Designing a nanobody against a Sphingomonadales phosphatase

The site on this Sphingomonadales phosphatase posed a problem of mixed chemistry. It was built mostly of loops, with charged groups and histidines set among aromatic rings, prolines and aliphatic side chains. A binder had to cover the nonpolar surface while leaving the polar groups either paired or in water.

The target sequence was: MDGPDPRGIHAWQRIDESMTTSGSLVDADLEEVAALGTRHVIDLAPRQHELSLKDEGEKLKLLGIGYTLIEVPFNKPTEQHYLCFVAALEQAPRPVHLHCVYNFRVSAFLYRYHIECGMDAREAHAIMREHWSPENSDHPAAQPWKAFIERTSQAHQLRSTG

The starting nanobody was: QVQLVESGGGLVQAGGSLRLSCTASGRTFSLFLVAWFRQAPGKERDRVSAIDVYDGYTWYHDSVKGRFTISRDNAKNTVYLQMNSLKPEDTAVYYCAAQDLYSGGVGGSYDYWGQGTQVTVSS

The predicted pose of the binder on its target:
Amino acid sequence: MDGPDPRGIHAWQRIDESMTTSGSLVDADLEEVAALGTRHVIDLAPRQHELSLKDEGEKLKLLGIGYTLIEVPFNKPTEQHYLCFVAALEQAPRPVHLHCVYNFRVSAFLYRYHIECGMDAREAHAIMREHWSPENSDHPAAQPWKAFIERTSQAHQLRSTG
Amino acid sequence: QVQLVESGGGLVQAGGSLRLSCTASGRTFSLFLVAWFRQAPGKERDRVSAIDVYDGYTWYHDSVKGRFTISRDNAKNTVYLQMNSLKPEDTAVYYCAAQDLYSGGVGGSYDYWGQGTQVTVSS
Repeated sequence: MDGPDPRGIHAWQRIDESMTTSGSLVDADLEEVAALGTRHVIDLAPRQHELSLKDEGEKLKLLGIGYTLIEVPFNKPTEQHYLCFVAALEQAPRPVHLHCVYNFRVSAFLYRYHIECGMDAREAHAIMREHWSPENSDHPAAQPWKAFIERTSQAHQLRSTG
Repeated sequence: QVQLVESGGGLVQAGGSLRLSCTASGRTFSLFLVAWFRQAPGKERDRVSAIDVYDGYTWYHDSVKGRFTISRDNAKNTVYLQMNSLKPEDTAVYYCAAQDLYSGGVGGSYDYWGQGTQVTVSS
């Protein structure tokens, strides 16, 4: 990934040299994301949210960046959403950028992915809590996320056993 | 900066009703989590109800579920707590608090607090 972290992109986080996360993007952010060498964006936000960037996929395509949308209602993350996320993340060319509205959905999805990939639990939790901690959240819809981050997927179970 | 102003507290008989208002100035509430807390003398502050102002998702403490209703009027930058079937146990100072979901902190911190409004329920 090329260059320093942007200073104006909402809820920005550099996970490593090949992966970054954020909240919602605005038009001015797209050139910065492209300048970092980003190849693909995975968006977990519903399209109807007022902060969702209109025509985001088409705008990214004009910059040579792929786009995957997996709309996750904030009150109901599902196992199917997670499995689609894992498939998209593992197929995406790198560097990859992940975002939603506030970096809440992405932080929780990525925590679960990191645990399943064998990351130390303290480290995975520190990465997630940079932008959200479902266990400490007063958000009315946080309860399903507490259970969601503790689950182990069937795909992980298959990889773990062989 | 956001300032929160509560109103609507007072003295009421058991079984009666009050409506609390929390109005924000400075910025709109549209991307805030707003909660009502209450604190009786000698007790810890408890969360009573909360609303995500954008999505409308609500939460209620079990002790008030079915009696209290939280709502919003985004045009007035105001969140309401309608309190029905009031009991002496509801007597407390009620506080409005807000968490900026867009630019605020993480971990359940409330960035802004009102001054509180007294609710007294007499038997």

Residues were numbered sequentially along each chain, not by an antibody scheme. All structures, and all judgments of whether a mutation helped, hurt or preserved binding, were computed rather than measured.

The first mutant carried Leu33→Phe in CDR1, where the leucine rested against the target's Asp138, His139 and Pro140. It ranked far worse than the starting design, and the complex could not be modelled reliably. The rigid ring was probably too bulky to fit against this loop.

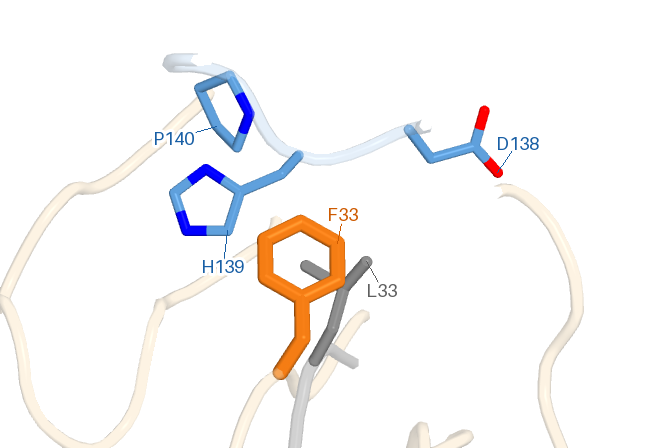
Leu33→Phe is shown with the old side chain in gray, the new one in orange, and target Asp138, His139 and Pro140 in blue. Only one of the repeated predictions is pictured each time, with dashes for its possible hydrogen bonds; the text counts only contacts that most of the models share.

Asp52→Glu and Tyr57→Gly came together in CDR2. The aspartate had hydrogen-bonded to target His139, while the tyrosine lay against target Phe74, Asn75 and Ala141 and bonded to Asn75. Predicted affinity decreased sharply, and no trustworthy pose emerged. Either lengthening the acid or removing the ring could have been responsible.

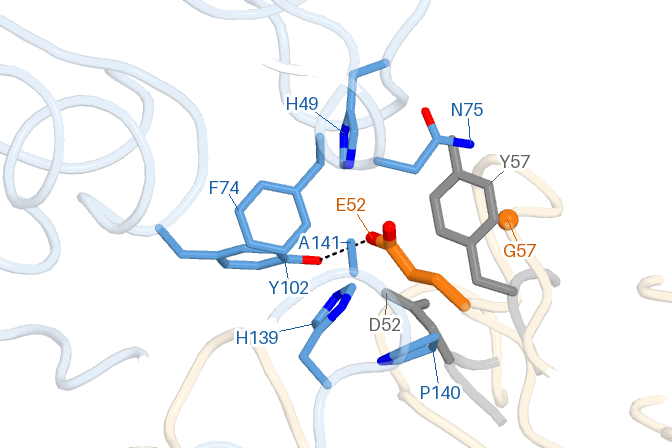
Asp52→Glu and Tyr57→Gly appear with target Phe74, Asn75, His139 and Ala141.

Tyr110→Lys replaced a CDR3 residue that touched target Asp138 and hydrogen-bonded to it. Predicted binding was greatly reduced, leaving the nanobody's placement uncertain. Although lysine can pair with an acid, its flexible chain apparently could not substitute for a hydroxyl held on a rigid ring.

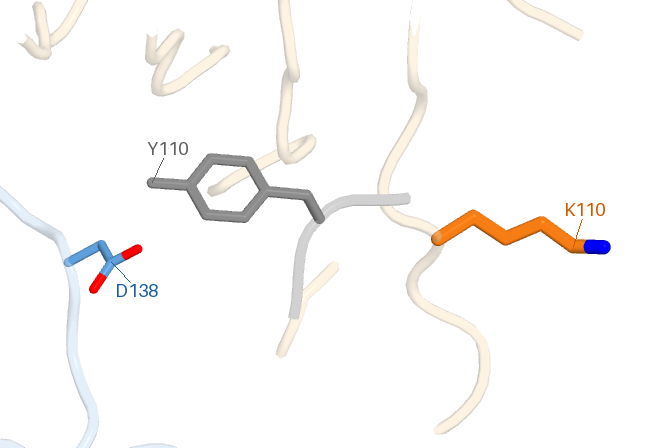
Tyr110→Lys is overlaid on the earlier design's pose beside target Asp138.

Tyr110→Phe removed only the hydroxyl that bonded to target Asp138. This mutant ranked worse. The ring still touched Asp138, and binder Ala50 gained contact with target Pro140, but the hydrogen bond was gone. The two substitutions at this position suggested that both ring and hydroxyl contributed.

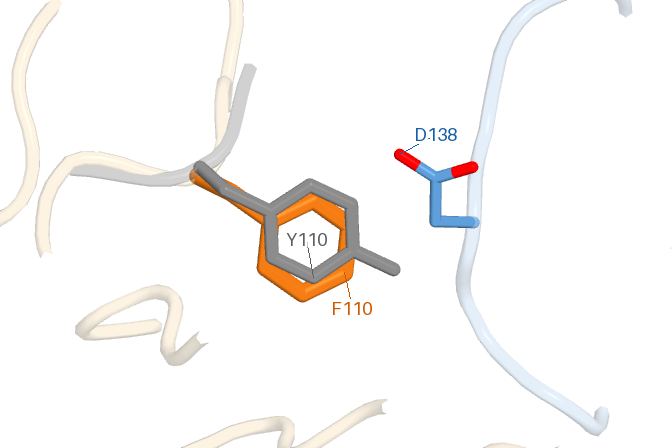
Tyr110→Phe is drawn with target Asp138.

Leu33→Thr, facing target Asp138 through Pro140, was paired with Tyr54→Arg in CDR2, where the tyrosine met target His49 and Glu50 and bonded to the latter's backbone. The modelled interface deteriorated badly. With no dependable structure, the cost of a smaller, polar residue at 33 could not be separated from that of a charge at 54.

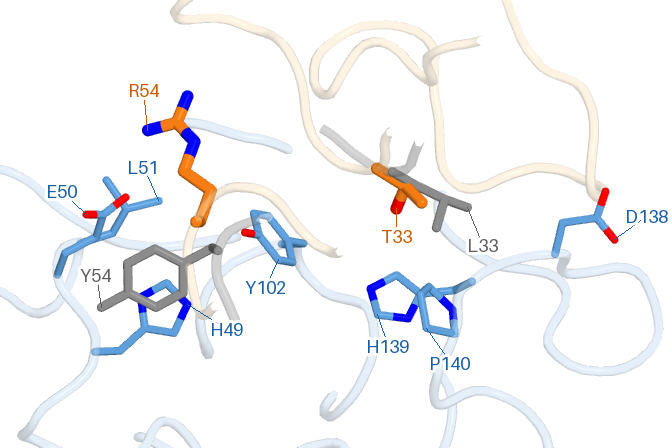
Leu33→Thr and Tyr54→Arg appear with target His49, Glu50 and Asp138 through Pro140.

Gly107→Thr added a side chain where CDR3 only grazed target Asn136. Predicted binding was essentially unchanged, and the starting sequence remained the working design. The threonine brushed target Trp132, Ser133 and Asn136, probably too lightly to matter.

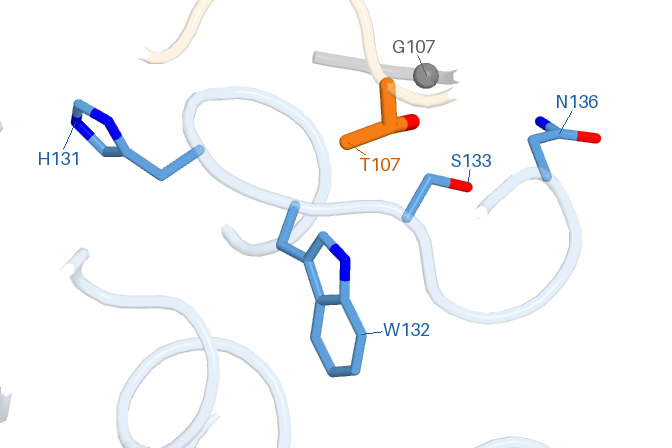
Gly107→Thr is shown near target Trp132, Ser133 and Asn136.

Val106→Gly removed the neighboring side chain, which made glancing contact with target Arg129 and Glu130. Predicted affinity increased, and this mutant became the working design. Gly106 formed a backbone-to-backbone hydrogen bond with target His131. Glycine's small size and flexibility plausibly let the main chain approach more closely.

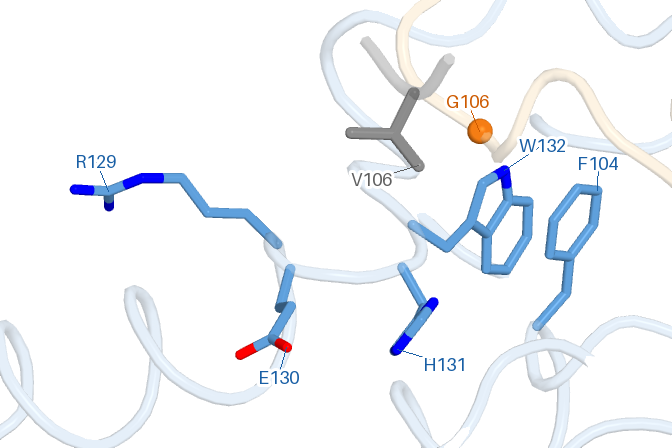
Val106→Gly is drawn with target Arg129, Glu130 and His131.

On that background, Gly106→Thr changed the residue bonded to target His131, while Leu33→Phe again altered the contact with the target's Asp138 loop. The pair was far inferior by the score and gave no credible pose. Phe33 had done the same alone, so little could be concluded about the threonine.

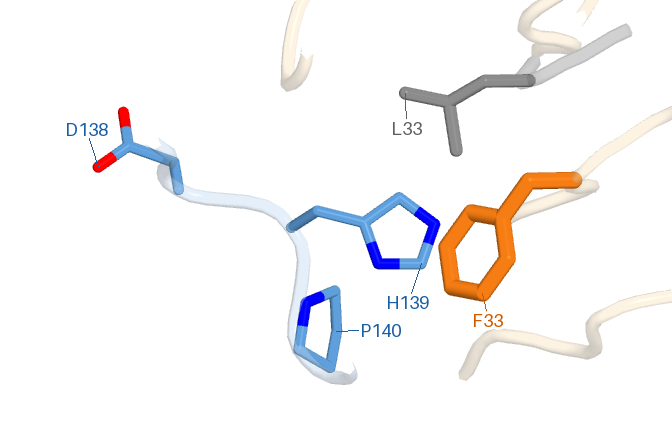
Leu33→Phe appears beside target Asp138, His139 and Pro140.

The next mutant combined Tyr54→Leu and Asp55→His. In the working design, the tyrosine touched target His49 and Glu50 and bonded to the backbones of Gln48 and Glu50, whereas the aspartate had no consistent partner. The modelled interface improved, and both mutations were kept. Leu54 settled against target Glu50, Leu51 and Val101, while His55 met target Val101 and Tyr102 and hydrogen-bonded to the latter.

Nearby, binder Asp52 gained packing and a hydrogen bond with target Tyr102, and binder Tyr57 bonded to the backbone of target Phe74. Binder Leu33 lost target His139, and the binder's own Tyr102 lost its backbone bond to target His10 and its contact with Leu51. Better coverage around target Val101 may have outweighed these losses, though neither mutation could be credited alone.

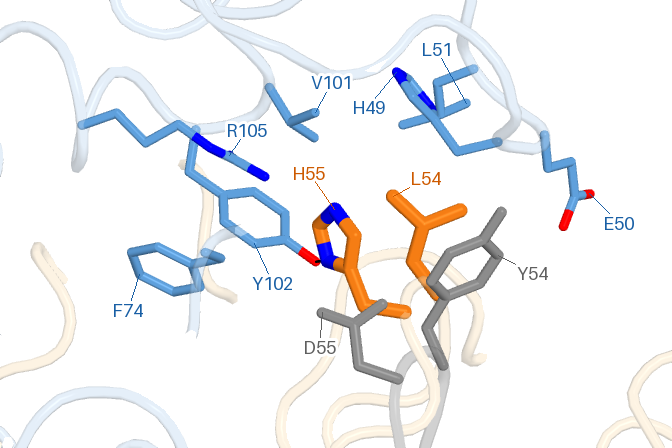
Tyr54→Leu and Asp55→His are shown with target Glu50, Leu51, Val101 and Tyr102.

Gly106→Phe put a large ring on a residue whose backbone now bonded to target Ser137. Predicted binding was reduced. The phenylalanine leaned on target Ser133, but the Ser137 bond disappeared, as did packing between binder Asp52 and target Tyr102. The new contact, even with binder Tyr102 bonding to target His10 again, seemed a poor trade for a close backbone fit.

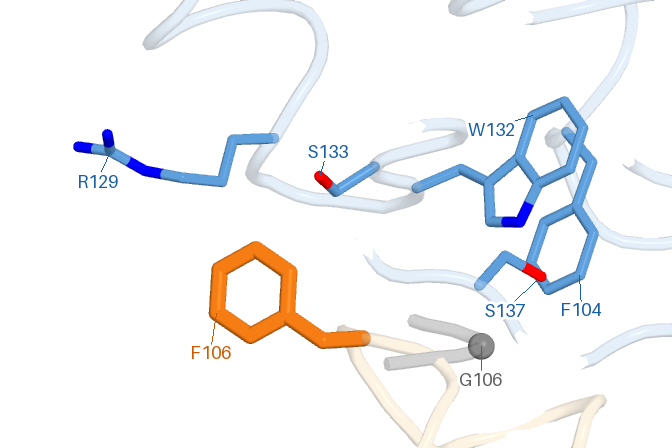
Gly106→Phe appears with target Trp132, Ser133 and Ser137.

Gly106→Asp exchanged the same glycine, bonded to target Ser137, for a short acid. It ranked far worse. The aspartate merely skimmed target Trp132, Ser133, Asn136 and Ser137, and hydrogen bonds were lost from binder His55 to target Tyr102 and from binder Gln99 to target Asp138. A side chain here probably displaced the loop, with an unpaired charge adding to the cost.

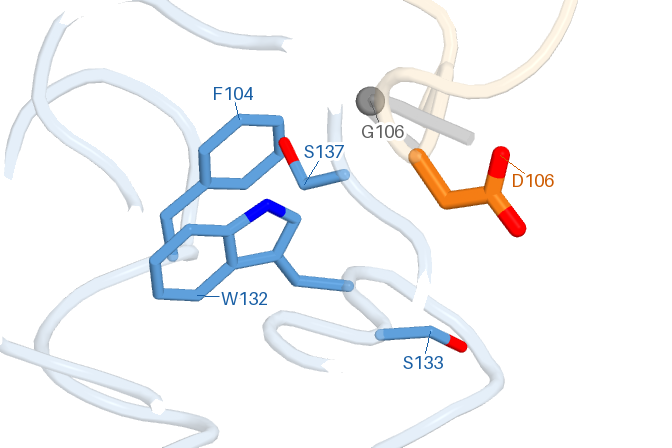
Gly106→Asp is drawn near target Trp132, Ser133 and Ser137.

Asp52→Tyr replaced the acid that hydrogen-bonded to both Tyr102 and His139 of the target. Predicted affinity decreased steeply, and no reliable complex was obtained. The space between those rings likely suited a short hydrogen-bond acceptor and could not hold another ring.

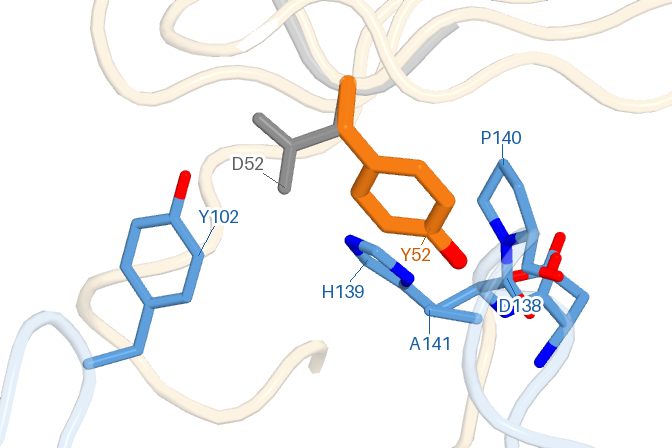
Asp52→Tyr is overlaid on the earlier design's pose with target Tyr102 and His139.

Leu54→Arg introduced a charge where leucine lay against target Glu50, Leu51 and Val101. The modelled interface deteriorated markedly. Arginine made only faint contact with target His49, Glu50 and Tyr102 and formed no salt bridge, so nonpolar packing appeared to have been lost without compensation.

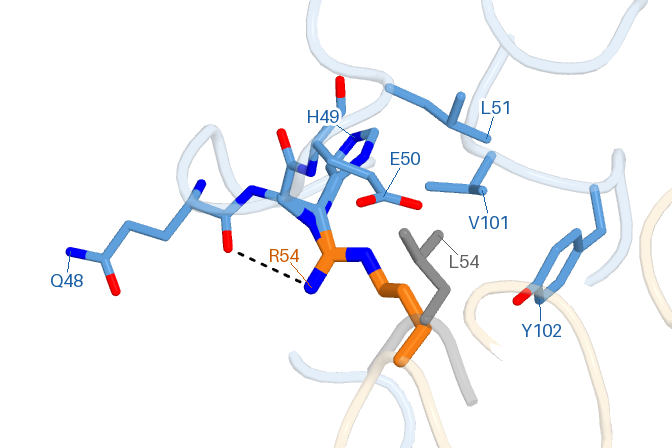
Leu54→Arg is shown among target His49, Glu50, Leu51 and Val101.

Gly108→Tyr enlarged a CDR3 residue that scarcely reached target Asp138. By the score, the result was far inferior. The tyrosine touched target Ser133 and Asn136 and bonded to the Ser133 backbone. However, target Tyr102 lost its packing with binder Asp52 and its bond to binder His55, and target Asp138 lost its bond to binder Gln99. Accommodating the ring may have shifted the nanobody away from established partners.

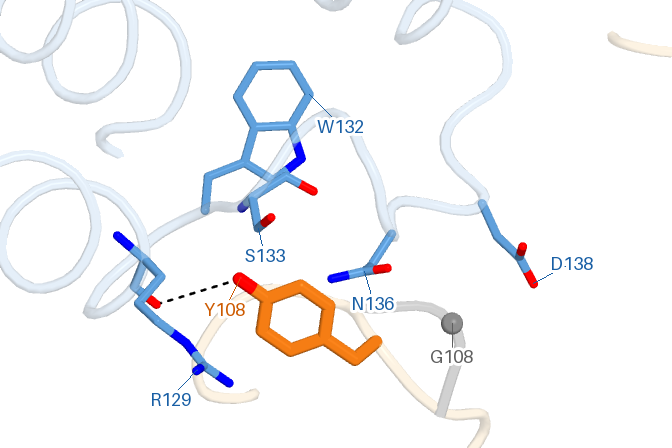
Gly108→Tyr appears with target Ser133, Asn136 and Asp138.

Leu101→Arg and Tyr102→His changed adjacent CDR3 residues. The leucine had contacted target Tyr102, Phe104 and His139, and the tyrosine target His10 and Tyr102. Predicted binding was much reduced. Arg101 lay against target His10 and Tyr102, His102 bonded to target His10, and binder Phe32 took up the leucine's former partners. Binder Leu31, Leu54 and Gln99 lost interactions with target Leu51, Glu50 and Asp138, respectively. A charge may have suited the aromatic cluster poorly, but neither mutation was tested alone.

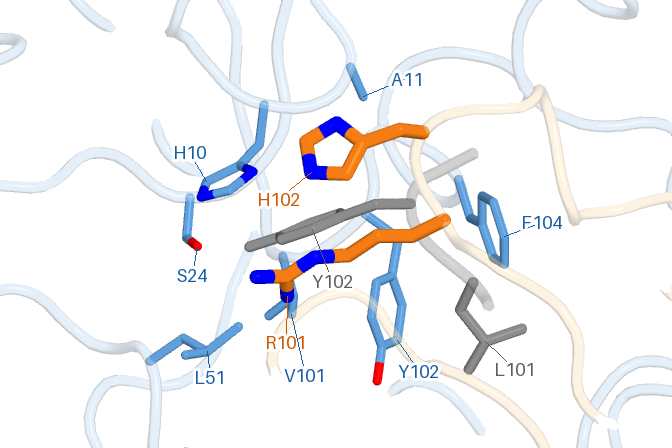
Binder Leu101→Arg and Tyr102→His are drawn with target His10, Tyr102 and Phe104.

His55→Glu replaced the ring that touched target Val101 and hydrogen-bonded to target Tyr102. The mutant ranked better and became the working design. Glu55 traded those contacts for a salt bridge with target Arg105. Binder Tyr57 gained contact with target His139, while binder Asp52 and Tyr102 stopped packing against target Tyr102. Glutamate's extra methylene probably gave it a reach that the original aspartate lacked.

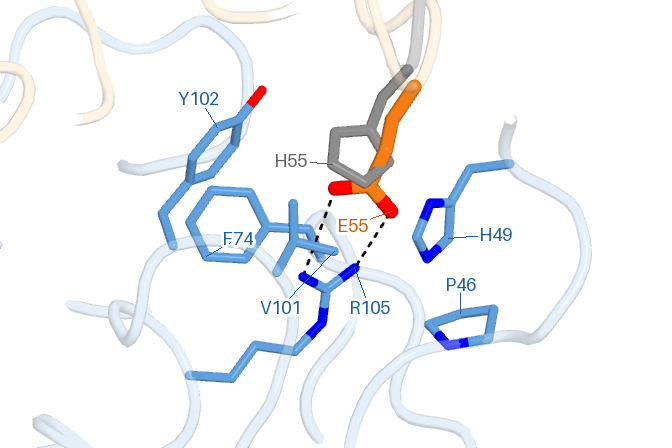
His55→Glu is shown with target Val101, Tyr102 and Arg105.

The best design overall carried Tyr54→Leu, Asp55→Glu and Val106→Gly. It ranked far better than the start, and its interface was predicted with confidence.

Its sequence was: QVQLVESGGGLVQAGGSLRLSCTASGRTFSLFLVAWFRQAPGKERDRVSAIDVLEGYTWYHDSVKGRFTISRDNAKNTVYLQMNSLKPEDTAVYYCAAQDLYSGGGGGSYDYWGQGTQVTVSS

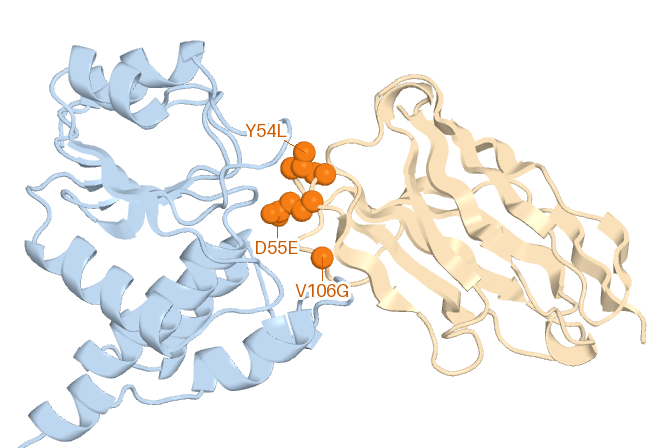
The final complex has the target in pale blue and the binder in pale orange, with side chains that differ from the start as orange spheres.

Taken together, the predictions favored a binder that held the target's Asp138 to Pro140 loop with leucine at 33, a short acid at 52 and a ring bearing a hydroxyl at 110. Binder Arg47, Trp59 and Gln99 also engaged that loop, through a salt bridge, packing and a hydrogen bond, but were never varied. In CDR2, the predictions favored a compact nonpolar residue at 54 and an acid at 55 long enough to reach target Arg105. Binder Tyr57, Leu101 and Tyr102 covered the target's rings and seemed worth keeping, although they were changed only in double mutants.

In CDR3, glycine was preferred at 106 and 108, while 107 tolerated threonine. The changes to avoid, by these predictions, were aromatic bulk at 33, 52, 106 or 108, an acid at 106, and positive charge at 54 or 110, even with a target acid close by.